A phenylalanine at the end of a helix marks this site on the target, a tautomerase. Small nonpolar residues lie around it, with charged side chains farther out. The binder is a helical minibinder of 73 residues.

Target sequence: MPSTLIEVRTRHDREVETGMIDAVHDALVAAFRIPEADKHIRLVVHEPERFAVPPTLTSPELYTLVIVDCFAGRSVDAKRRLYREITERLGAFAIPADHVTVIVRDIPTESWGIRAGQAACDVDLGFTVDV

Starting binder sequence: SINLGFPVSPEVAKKYERLRERLKELAAKHPEMEIYYRGAKLLMRMAKSPEQFERLLKAQEANVERAEKRLAQ

Computed backbone of the complex, before any changes:
């Protein structure tokens, strides 16, 4: 955990979609120091008419919204690194830097149901959230 | 070689080939650049028109330039 949603306005073939998912996951590993295997990412393609974006974008079809739900407790510096890492890594797919928005939602551990229906505050997580 | 399903100008094709060669060299020296080489190869699958391909190429060139500046730091 984290649990991440990537929202886009353009359908790409599988290899591009996998690359974008991997890019966001690698950014989470680098910035939030999560285990490499802790991969929980969804990609959703919206019809362009149902996803309004700023009219000033040069390539509005490439606008990319990344919403990260994570355990509360990470530093502002870790979040700053995450925003940079996501933007840079998505840039490998020709997404302009100013076309990426990242939202981090800090969710307290009592609000996570994990490990067969337990509250995360009641289990030994085996790692430190406060990086 | 470029296989897009639509024609692009010789100038655009040459710019794309140069970008791919540059990224191949950068990725050999800097593992963190491998994703850019992978992404550049995928631009052909992302573009749906010659005009879009040129925009993607221009955006990719800008993104690579910024990534290179970070390597120098």
């Amino acid at each position: 955990m984290p649990s991440t949603l990537i929202e886009v306005r353009t359908r790409h073939d599988r290899e591009v979609e996998t690359g974008m998912i991997d890019a966001v996951h690698d950014a989470l590993v680098a910035a939030f120091r999560i285990p490499e295997a802790d991969k929980h990412i969804r990609l959703v393609v919206h019809e362009p008419e149902r996803f309004a974006v700023p009219p000033t974008l040069t390539s509005p079809e490439l606008y990319t919204l990344v919403i990260v739900d994570c355990f509360a407790g990470r530093s502002v510096d870790a979040k700053r690194r995450l925003y940079r890492e996501i933007t840079e890594r998505l840039g490998a797919f020709a997404i302009p830097a100013d076309h990426v928005t990242v939202i981090v939602r800090d969710i307290p551990t009592e609000s996570w149901g994990i490990r067969a229906g337990q509250a995360a505050c009641d289990v030994d997580l085996g790692f430190t959230v406060d990086v | 070689s470029i296989n897009l399903g639509f024609p692009v100008s010789p100038e655009v094709a040459k710019k794309y080939e140069r970008l791919r060669e540059r990224l191949k060299e950068l990725a050999a020296k800097h593992p963190e650049m491998e994703i850019y080489y992978r992404g550049a190869k995928l631009l052909m699958r992302m573009a749906k028109s010659p005009e879009q391909f040129e925009r993607l190429l221009k955006a990719q060139e800008a993104n690579v330039e910024r990534a290179e500046k970070r390597l120098a730091q």

All structures and outcomes here are computed, with each verdict resting on how a predicted interface scores and none on a measurement.

That phenylalanine, target Phe93, faces the binder's second helix, while the third helix runs along the adjoining target loop at Ala94 and Ile95. Each variant is made from the baseline, the best design so far, and compared with it.

The first variant changes isoleucine 35 to tyrosine in the binder's second helix, where the isoleucine rests against target Ala23, Ala92 and Phe93. It ranks about level with the start and is not kept. The tyrosine instead touches target Arg89 and hydrogen-bonds to it, and binder Tyr36 gains contact with target Gly91. The new contacts seem to offset the lost ones.

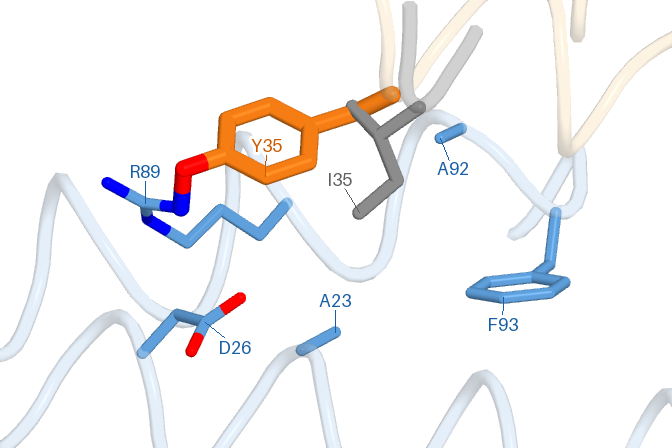
Isoleucine 35 (gray) to tyrosine (orange), with target Ala23, Arg89, Ala92 and Phe93 in blue. The close-ups each come from a single predicted structure, whose polar contacts are dashed; some don't hold up in repeat predictions, and the text doesn't count them.

One position along, tyrosine 36 to histidine replaces a ring that lies on target Ala92 and hydrogen-bonds to the backbone of target Glu88. This variant ranks higher and becomes the baseline. Histidine keeps the Ala92 contact without the hydrogen bond. Binder Arg70 now meets target Arg84, while binder Ala59 eases off target Ala94. These shifts do not clearly explain the gain.

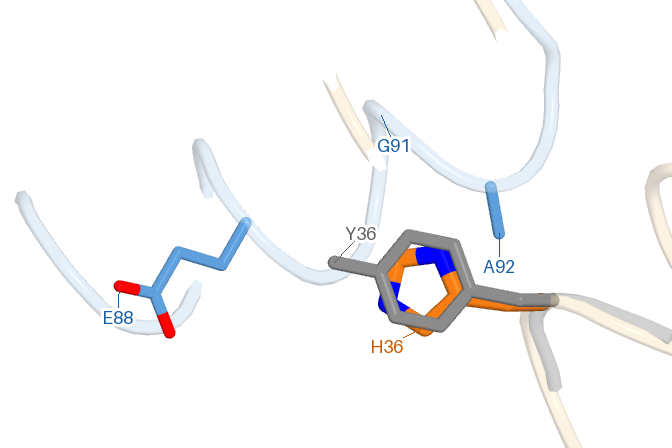
Tyrosine 36 to histidine, beside target Glu88, Gly91 and Ala92.

Methionine 46 to phenylalanine alters a second-helix residue nestled against target Val16 and Phe93. The mutation is predicted to be deleterious. The ring retains only Val16, and binder Ile35 and Arg45 lose their packing against target Arg89 and Glu15, respectively. A flexible chain probably fits this space better than a rigid ring.

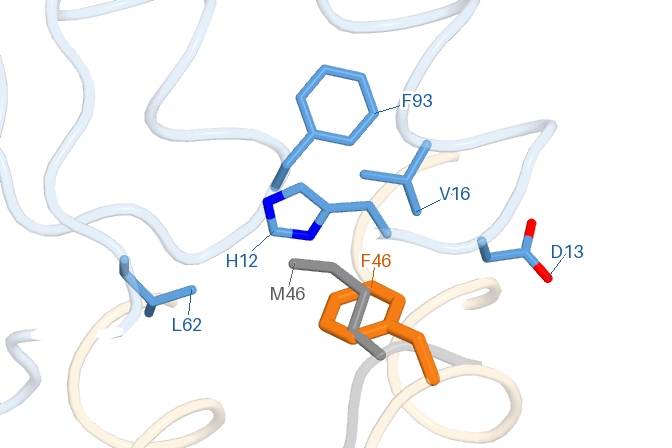
Methionine 46 to phenylalanine, with target His12, Val16 and Phe93.

The next variant combines isoleucine 35 to tyrosine, arginine 55 to histidine and arginine 66 to methionine. Ile35 contacts target Ala23, Arg89, Ala92 and Phe93. In the third helix, Arg55 forms a salt bridge with target Glu61, and Arg66 grazes target Ala97. The combination ranks far lower. Tyr35 lies against target Glu88 and Arg89, His55 hydrogen-bonds to target Ser59, and Met66 settles on Ala97. Glu61 loses both the salt bridge and its hydrogen bond from binder Gln52, a plausible cause given that Tyr35 alone was neutral earlier.

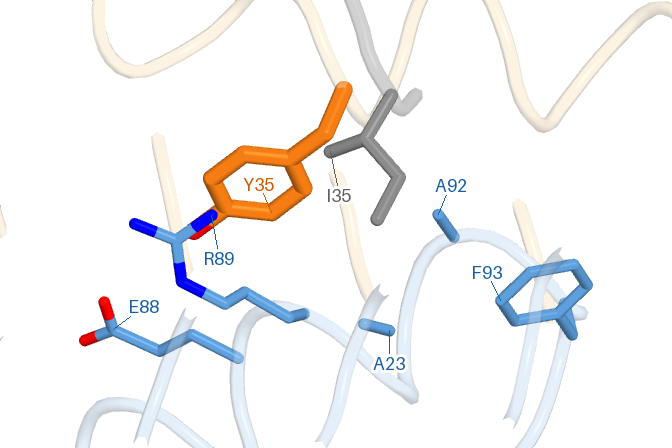
Isoleucine 35 to tyrosine, with target Ala23, Glu88, Arg89, Ala92 and Phe93.

Leucine 43 to methionine, glutamine 52 to lysine and leucine 56 to isoleucine are tried together. Leu43 only brushes target Ala94, Gln52 hydrogen-bonds to target Glu61, and Leu56 sits against target Leu62 and Ala94. The result is far inferior by the score, and the binder cannot be placed reliably. Reshaping both leucines may spoil the fit around Ala94, though the lysine could also be responsible.

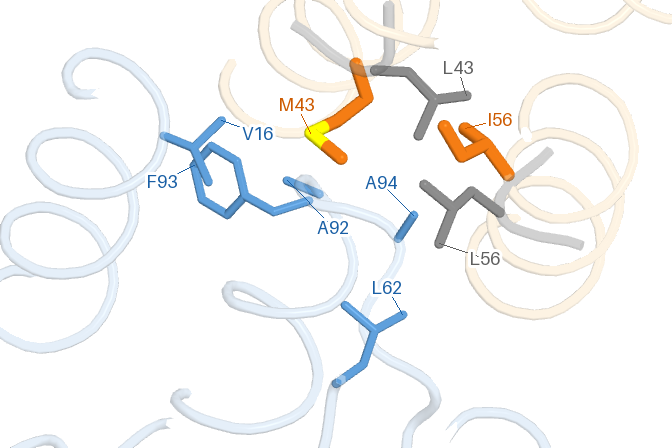
Leucine 56 to isoleucine and leucine 43 to methionine, near target Leu62, Phe93 and Ala94.

Alanine 59 to valine enlarges a third-helix side chain that scarcely reaches target Ala94 and Pro96. The variant is expected to be a stronger binder, and Val59 joins His36 in the baseline. Valine presses against both loop residues, suggesting that its extra methyl groups fill a small gap. Elsewhere, binder Arg38 gains a salt bridge to target Asp22, and binder Leu56 leaves target Leu62.

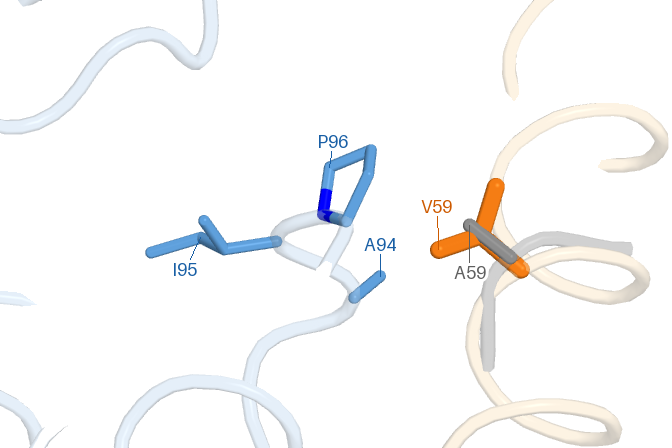
Alanine 59 to valine, with target Ala94, Ile95 and Pro96.

In the second helix, isoleucine 35 to aspartate comes with histidine 36 to tyrosine and arginine 45 to lysine. Ile35 covers target Ala23, Ala92 and Phe93, His36 touches Ala92, and Arg45 forms salt bridges with target Asp13 and Glu15. This set ranks far lower and yields no dependable binding geometry. Burying a carboxylate on a nonpolar patch is probably costly, and lysine may span the two acids less well.

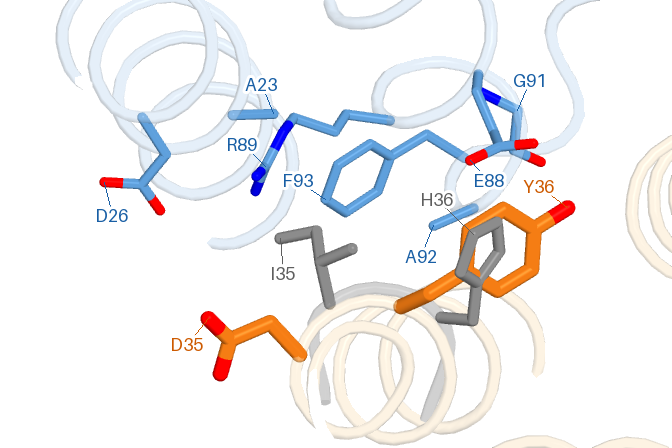
Isoleucine 35 to aspartate and histidine 36 to tyrosine, with target Ala23, Glu88, Ala92 and Phe93.

Glutamine 52 to histidine changes a third-helix residue that now makes only glancing contact with target Glu61. The mutation is predicted to be neutral, so the baseline stands. Histidine does hydrogen-bond to Glu61, but a bond at the rim may add little because water competes for it.

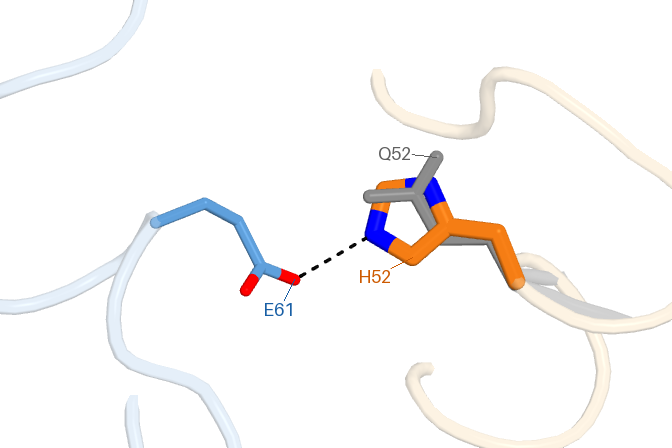
Glutamine 52 to histidine, opposite target Glu61.

Another variant carries arginine 38 to alanine, arginine 45 to methionine and asparagine 63 to methionine. Arg38 pairs with target Asp22 and Arg45 with target Asp13 and Glu15, while Asn63 hydrogen-bonds to the backbone of target Gly91 and Ile95. A much weaker binder is expected, with its position on the target uncertain. None of the new side chains can replace those polar links, which likely matters, although the three losses cannot be weighed separately.

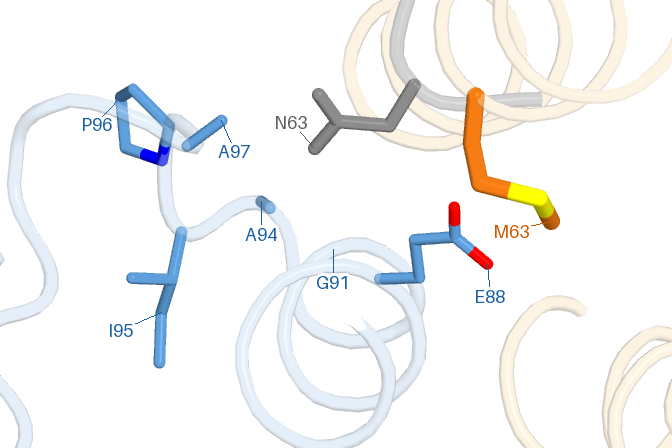
Asparagine 63 to methionine, with target Gly91, Ala94, Ile95 and Pro96.

Histidine 30 to tyrosine, glutamine 52 to histidine and alanine 67 to lysine follow. Neither His30, in a binder loop, nor Ala67, in the third helix, touches the target consistently, and Gln52 just reaches target Glu61. The variant is superior by the score, and all three mutations enter the baseline. His52 hydrogen-bonds to Glu61, Lys67 lies along target Glu88, and Tyr30 makes no lasting contact.

Binder Gln60 also gains a hydrogen bond to the backbone of target Ala94. Against that, binder Ile35 leaves target Phe93, binder Arg38 loses its salt bridge, and binder Glu32 approaches the like-charged target Glu85. Since His52 alone was neutral, the added packing at position 67 is an appealing explanation, but an unproven one.

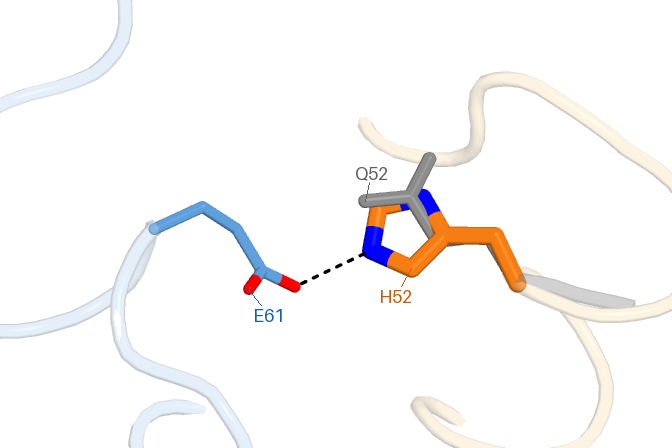
Glutamine 52 to histidine, shown with target Glu61.

Histidine 36 to glutamate is combined with glycine 39 to alanine and arginine 70 to glutamate. His36 rests on target Ala92, and Gly39 skims target Ala92 and Phe93. Arg70 lies against target Arg84 and Glu88, forming a salt bridge with the latter. The variant ranks far lower, without a trustworthy docked arrangement. Both new acids could be repelled by Glu88, and a methyl group at 39 might crowd the target helix.

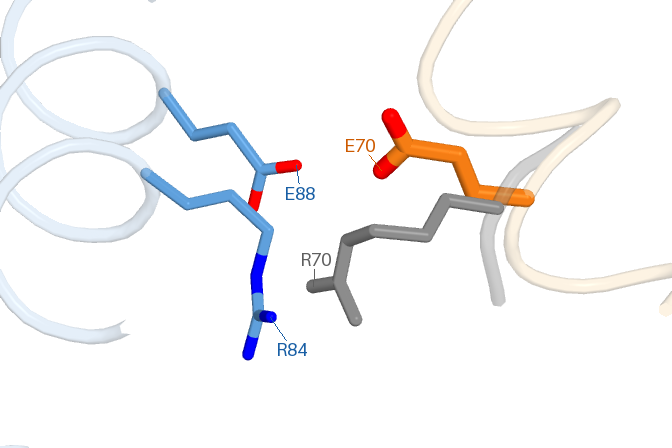
Arginine 70 to glutamate, overlaid on the earlier design's pose, with target Arg84 and Glu88.

Next come glutamate 25 to alanine, histidine 36 to glycine and arginine 45 to lysine. Glu25, in the first helix, has no regular target partner, whereas His36 meets target Ala92 and Arg45 bridges target Asp13 and Glu15. Together the mutations are predicted to be strongly deleterious, and the complex is too uncertain for contacts to be read. Glycine removes a packing side chain and may loosen the helix, with lysine possibly adding to the cost.

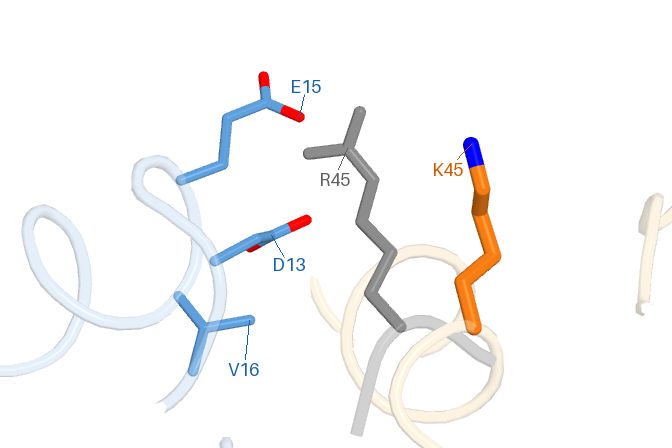
Arginine 45 to lysine, superposed on the earlier design's pose, with target Asp13, Glu15 and Val16.

Histidine 36 to glutamate, histidine 52 to phenylalanine and lysine 67 to alanine replace the partners of target Ala92, Glu61 and Glu88, respectively. By the score this variant is far inferior, and no reliable placement emerges. Phenylalanine cannot supply histidine's hydrogen bond, alanine is probably too short to reach Glu88, and an acid again sits at 36. Any of these could contribute.

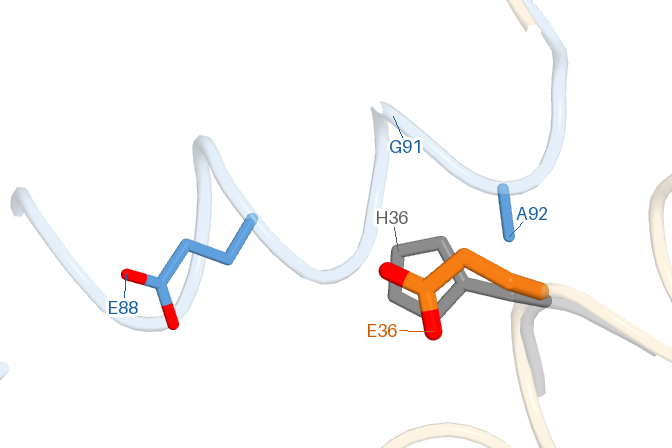
Histidine 36 to glutamate, near target Glu88, Gly91 and Ala92.

Arginine 45 to lysine now accompanies methionine 46 to tyrosine and leucine 56 to phenylalanine. Arg45 pairs with target Asp13 and Glu15, Met46 fits against target His12, Val16 and Phe93, and Leu56 touches target Ala94. The variant ranks lower. Lys45 bridges only to Glu15, while Tyr46 turns toward both acids and hydrogen-bonds to Glu15. Phe56 stays on Ala94. Binder Leu43 gains contact with Phe93 and Ala94, but binder His52 and Gln60 each lose a hydrogen bond. The lost salt bridge may matter, as may a ring at 46 again giving up Phe93.

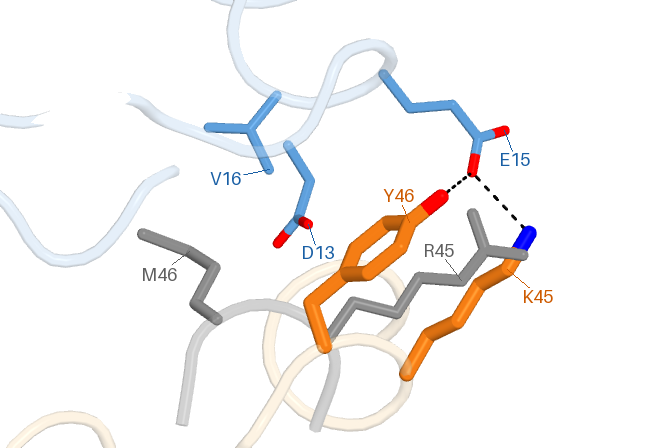
Methionine 46 to tyrosine and arginine 45 to lysine, with the old binder overlaid on the new pose beside target Asp13, Glu15 and Val16.

Arginine 70 to histidine shortens the third-helix residue that lies against target Arg84 and forms a salt bridge with target Glu88. This is expected to be a weaker binder. Histidine still touches Arg84 but offers Glu88 only a hydrogen bond. Binder Lys67 takes over the salt bridge at the expense of its packing, and binder Ile35 and Arg38 recover earlier contacts. Apparently these do not make up for arginine's reach and charge.

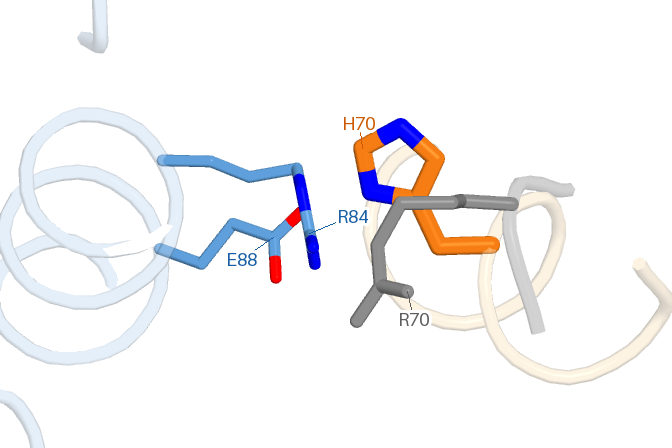
Arginine 70 to histidine, with target Arg84 and Glu88.

Histidine 36 to phenylalanine swaps the ring resting on target Ala92. The mutation is predicted to be deleterious. Phenylalanine keeps that contact, binder Ile35 regains target Phe93, and binder Lys67 trades packing for a salt bridge with target Glu88. The contacts give no clear cause, though a ring with a polar group may be better suited beside the target backbone.

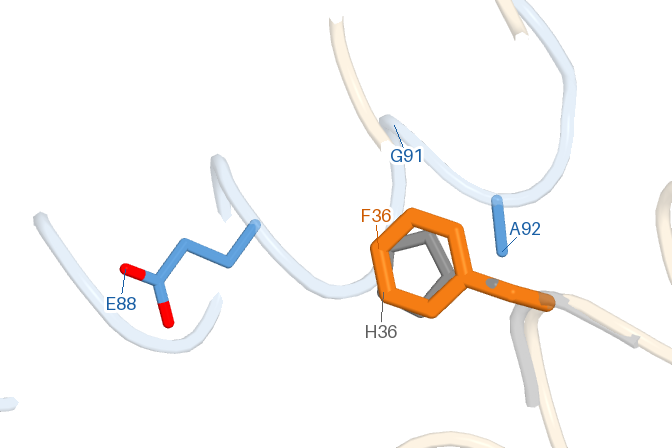
Histidine 36 to phenylalanine, beside target Glu88, Gly91 and Ala92.

Histidine 36 to tyrosine, valine 59 to alanine and lysine 67 to leucine are made together. His36 touches target Ala92, Val59 meets target Ala94 and Pro96, and Lys67 lies along target Glu88. The variant ranks higher and becomes the baseline. Tyr36 hydrogen-bonds to the Glu88 backbone and covers target Gly91 and Ala92, Ala59 hardly reaches the loop, and Leu67 keeps the Glu88 contact. Binder Leu43 gains target Phe93, and binder Gln60 moves a hydrogen bond from the backbone of Ala94 to that of Gly91. Two of the mutations undo earlier gains, so either leucine outweighs them or the preferences at 36 and 59 depend on their surroundings.

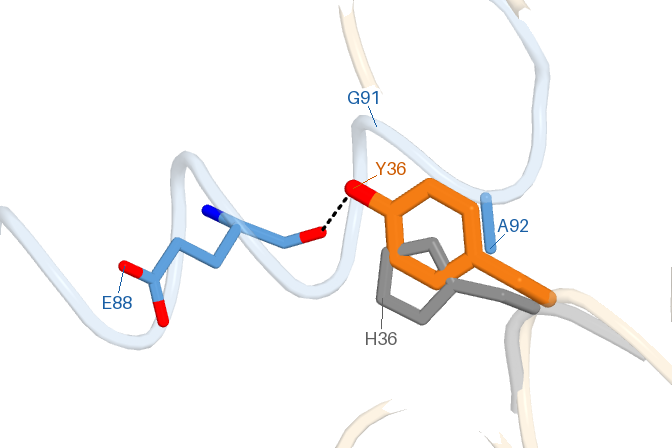
Histidine 36 to tyrosine, with target Glu88, Gly91 and Ala92.

Tyrosine 36 to arginine is joined by histidine 52 to glutamine and arginine 66 to leucine. Tyr36 engages target Glu88, Gly91 and Ala92, His52 hydrogen-bonds to target Glu61, and Arg66 now rests on target Ala97. The result ranks far lower. Arg36 keeps the backbone hydrogen bond and Ala92 but loses Gly91, Gln52 still bonds to Glu61, and Leu66 nearly lets go of Ala97. Binder Leu43, Arg45 and Gln60 also lose packing contacts. With the hydrogen bonds preserved, a looser overall fit is the likelier cause.

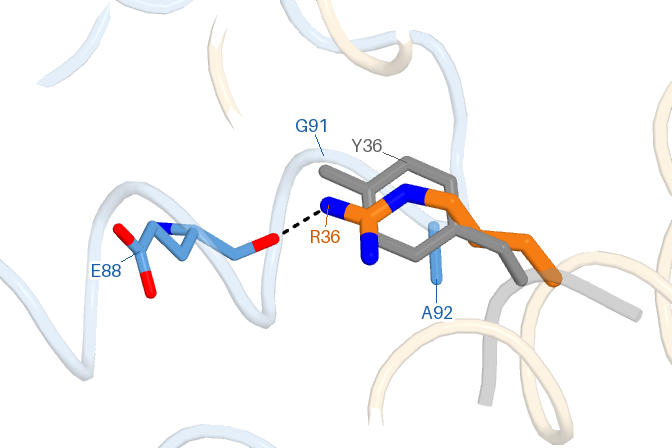
Tyrosine 36 to arginine, near target Glu88, Gly91 and Ala92.

The best design overall is the baseline carrying Tyr36, Ala59 and Leu67. It ranks far higher than the start, and its interface is predicted with confidence. Its net mutations are histidine 30 to tyrosine, glutamine 52 to histidine and alanine 67 to leucine.

Final binder sequence: SINLGFPVSPEVAKKYERLRERLKELAAKYPEMEIYYRGAKLLMRMAKSPEHFERLLKAQEANVERLEKRLAQ

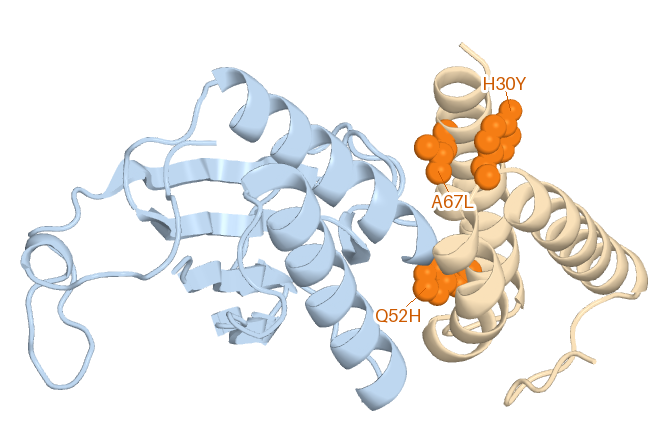
The whole final complex, with the target pale blue, the binder pale orange and the side chains that differ from the start as orange spheres.

For this target, the predictions favor a nonpolar center over target Val16, Ala92, Phe93 and Ala94, supplied by binder Ile35, Leu42, Leu43, Met46 and Leu56, with flexible methionine preferred to a ring at 46. Binder position 36 does best with a ring bearing a polar group, tyrosine or histidine, and position 59 accommodates alanine or valine. The amides of binder Gln60 and Asn63 hydrogen-bond to the target backbone from Gly91 to Ile95.

At the rim, the predictions favor long positive side chains facing the target's acids: binder Arg45 for Asp13 and Glu15, Arg55 for Glu61, and Arg70 for Glu88. They are supported by a hydrogen-bond donor at binder position 52, by Arg66 against target Ala97, and by a side chain at 67 long enough to lie on target Glu88. Single mutations argue against phenylalanine at 36 or 46 and histidine at 70. Acids at 35, 36 or 70, glycine or arginine at 36, and replacements for Arg45, Arg55, Leu56 or Asn63 also look best avoided, although that evidence comes only from combined mutations.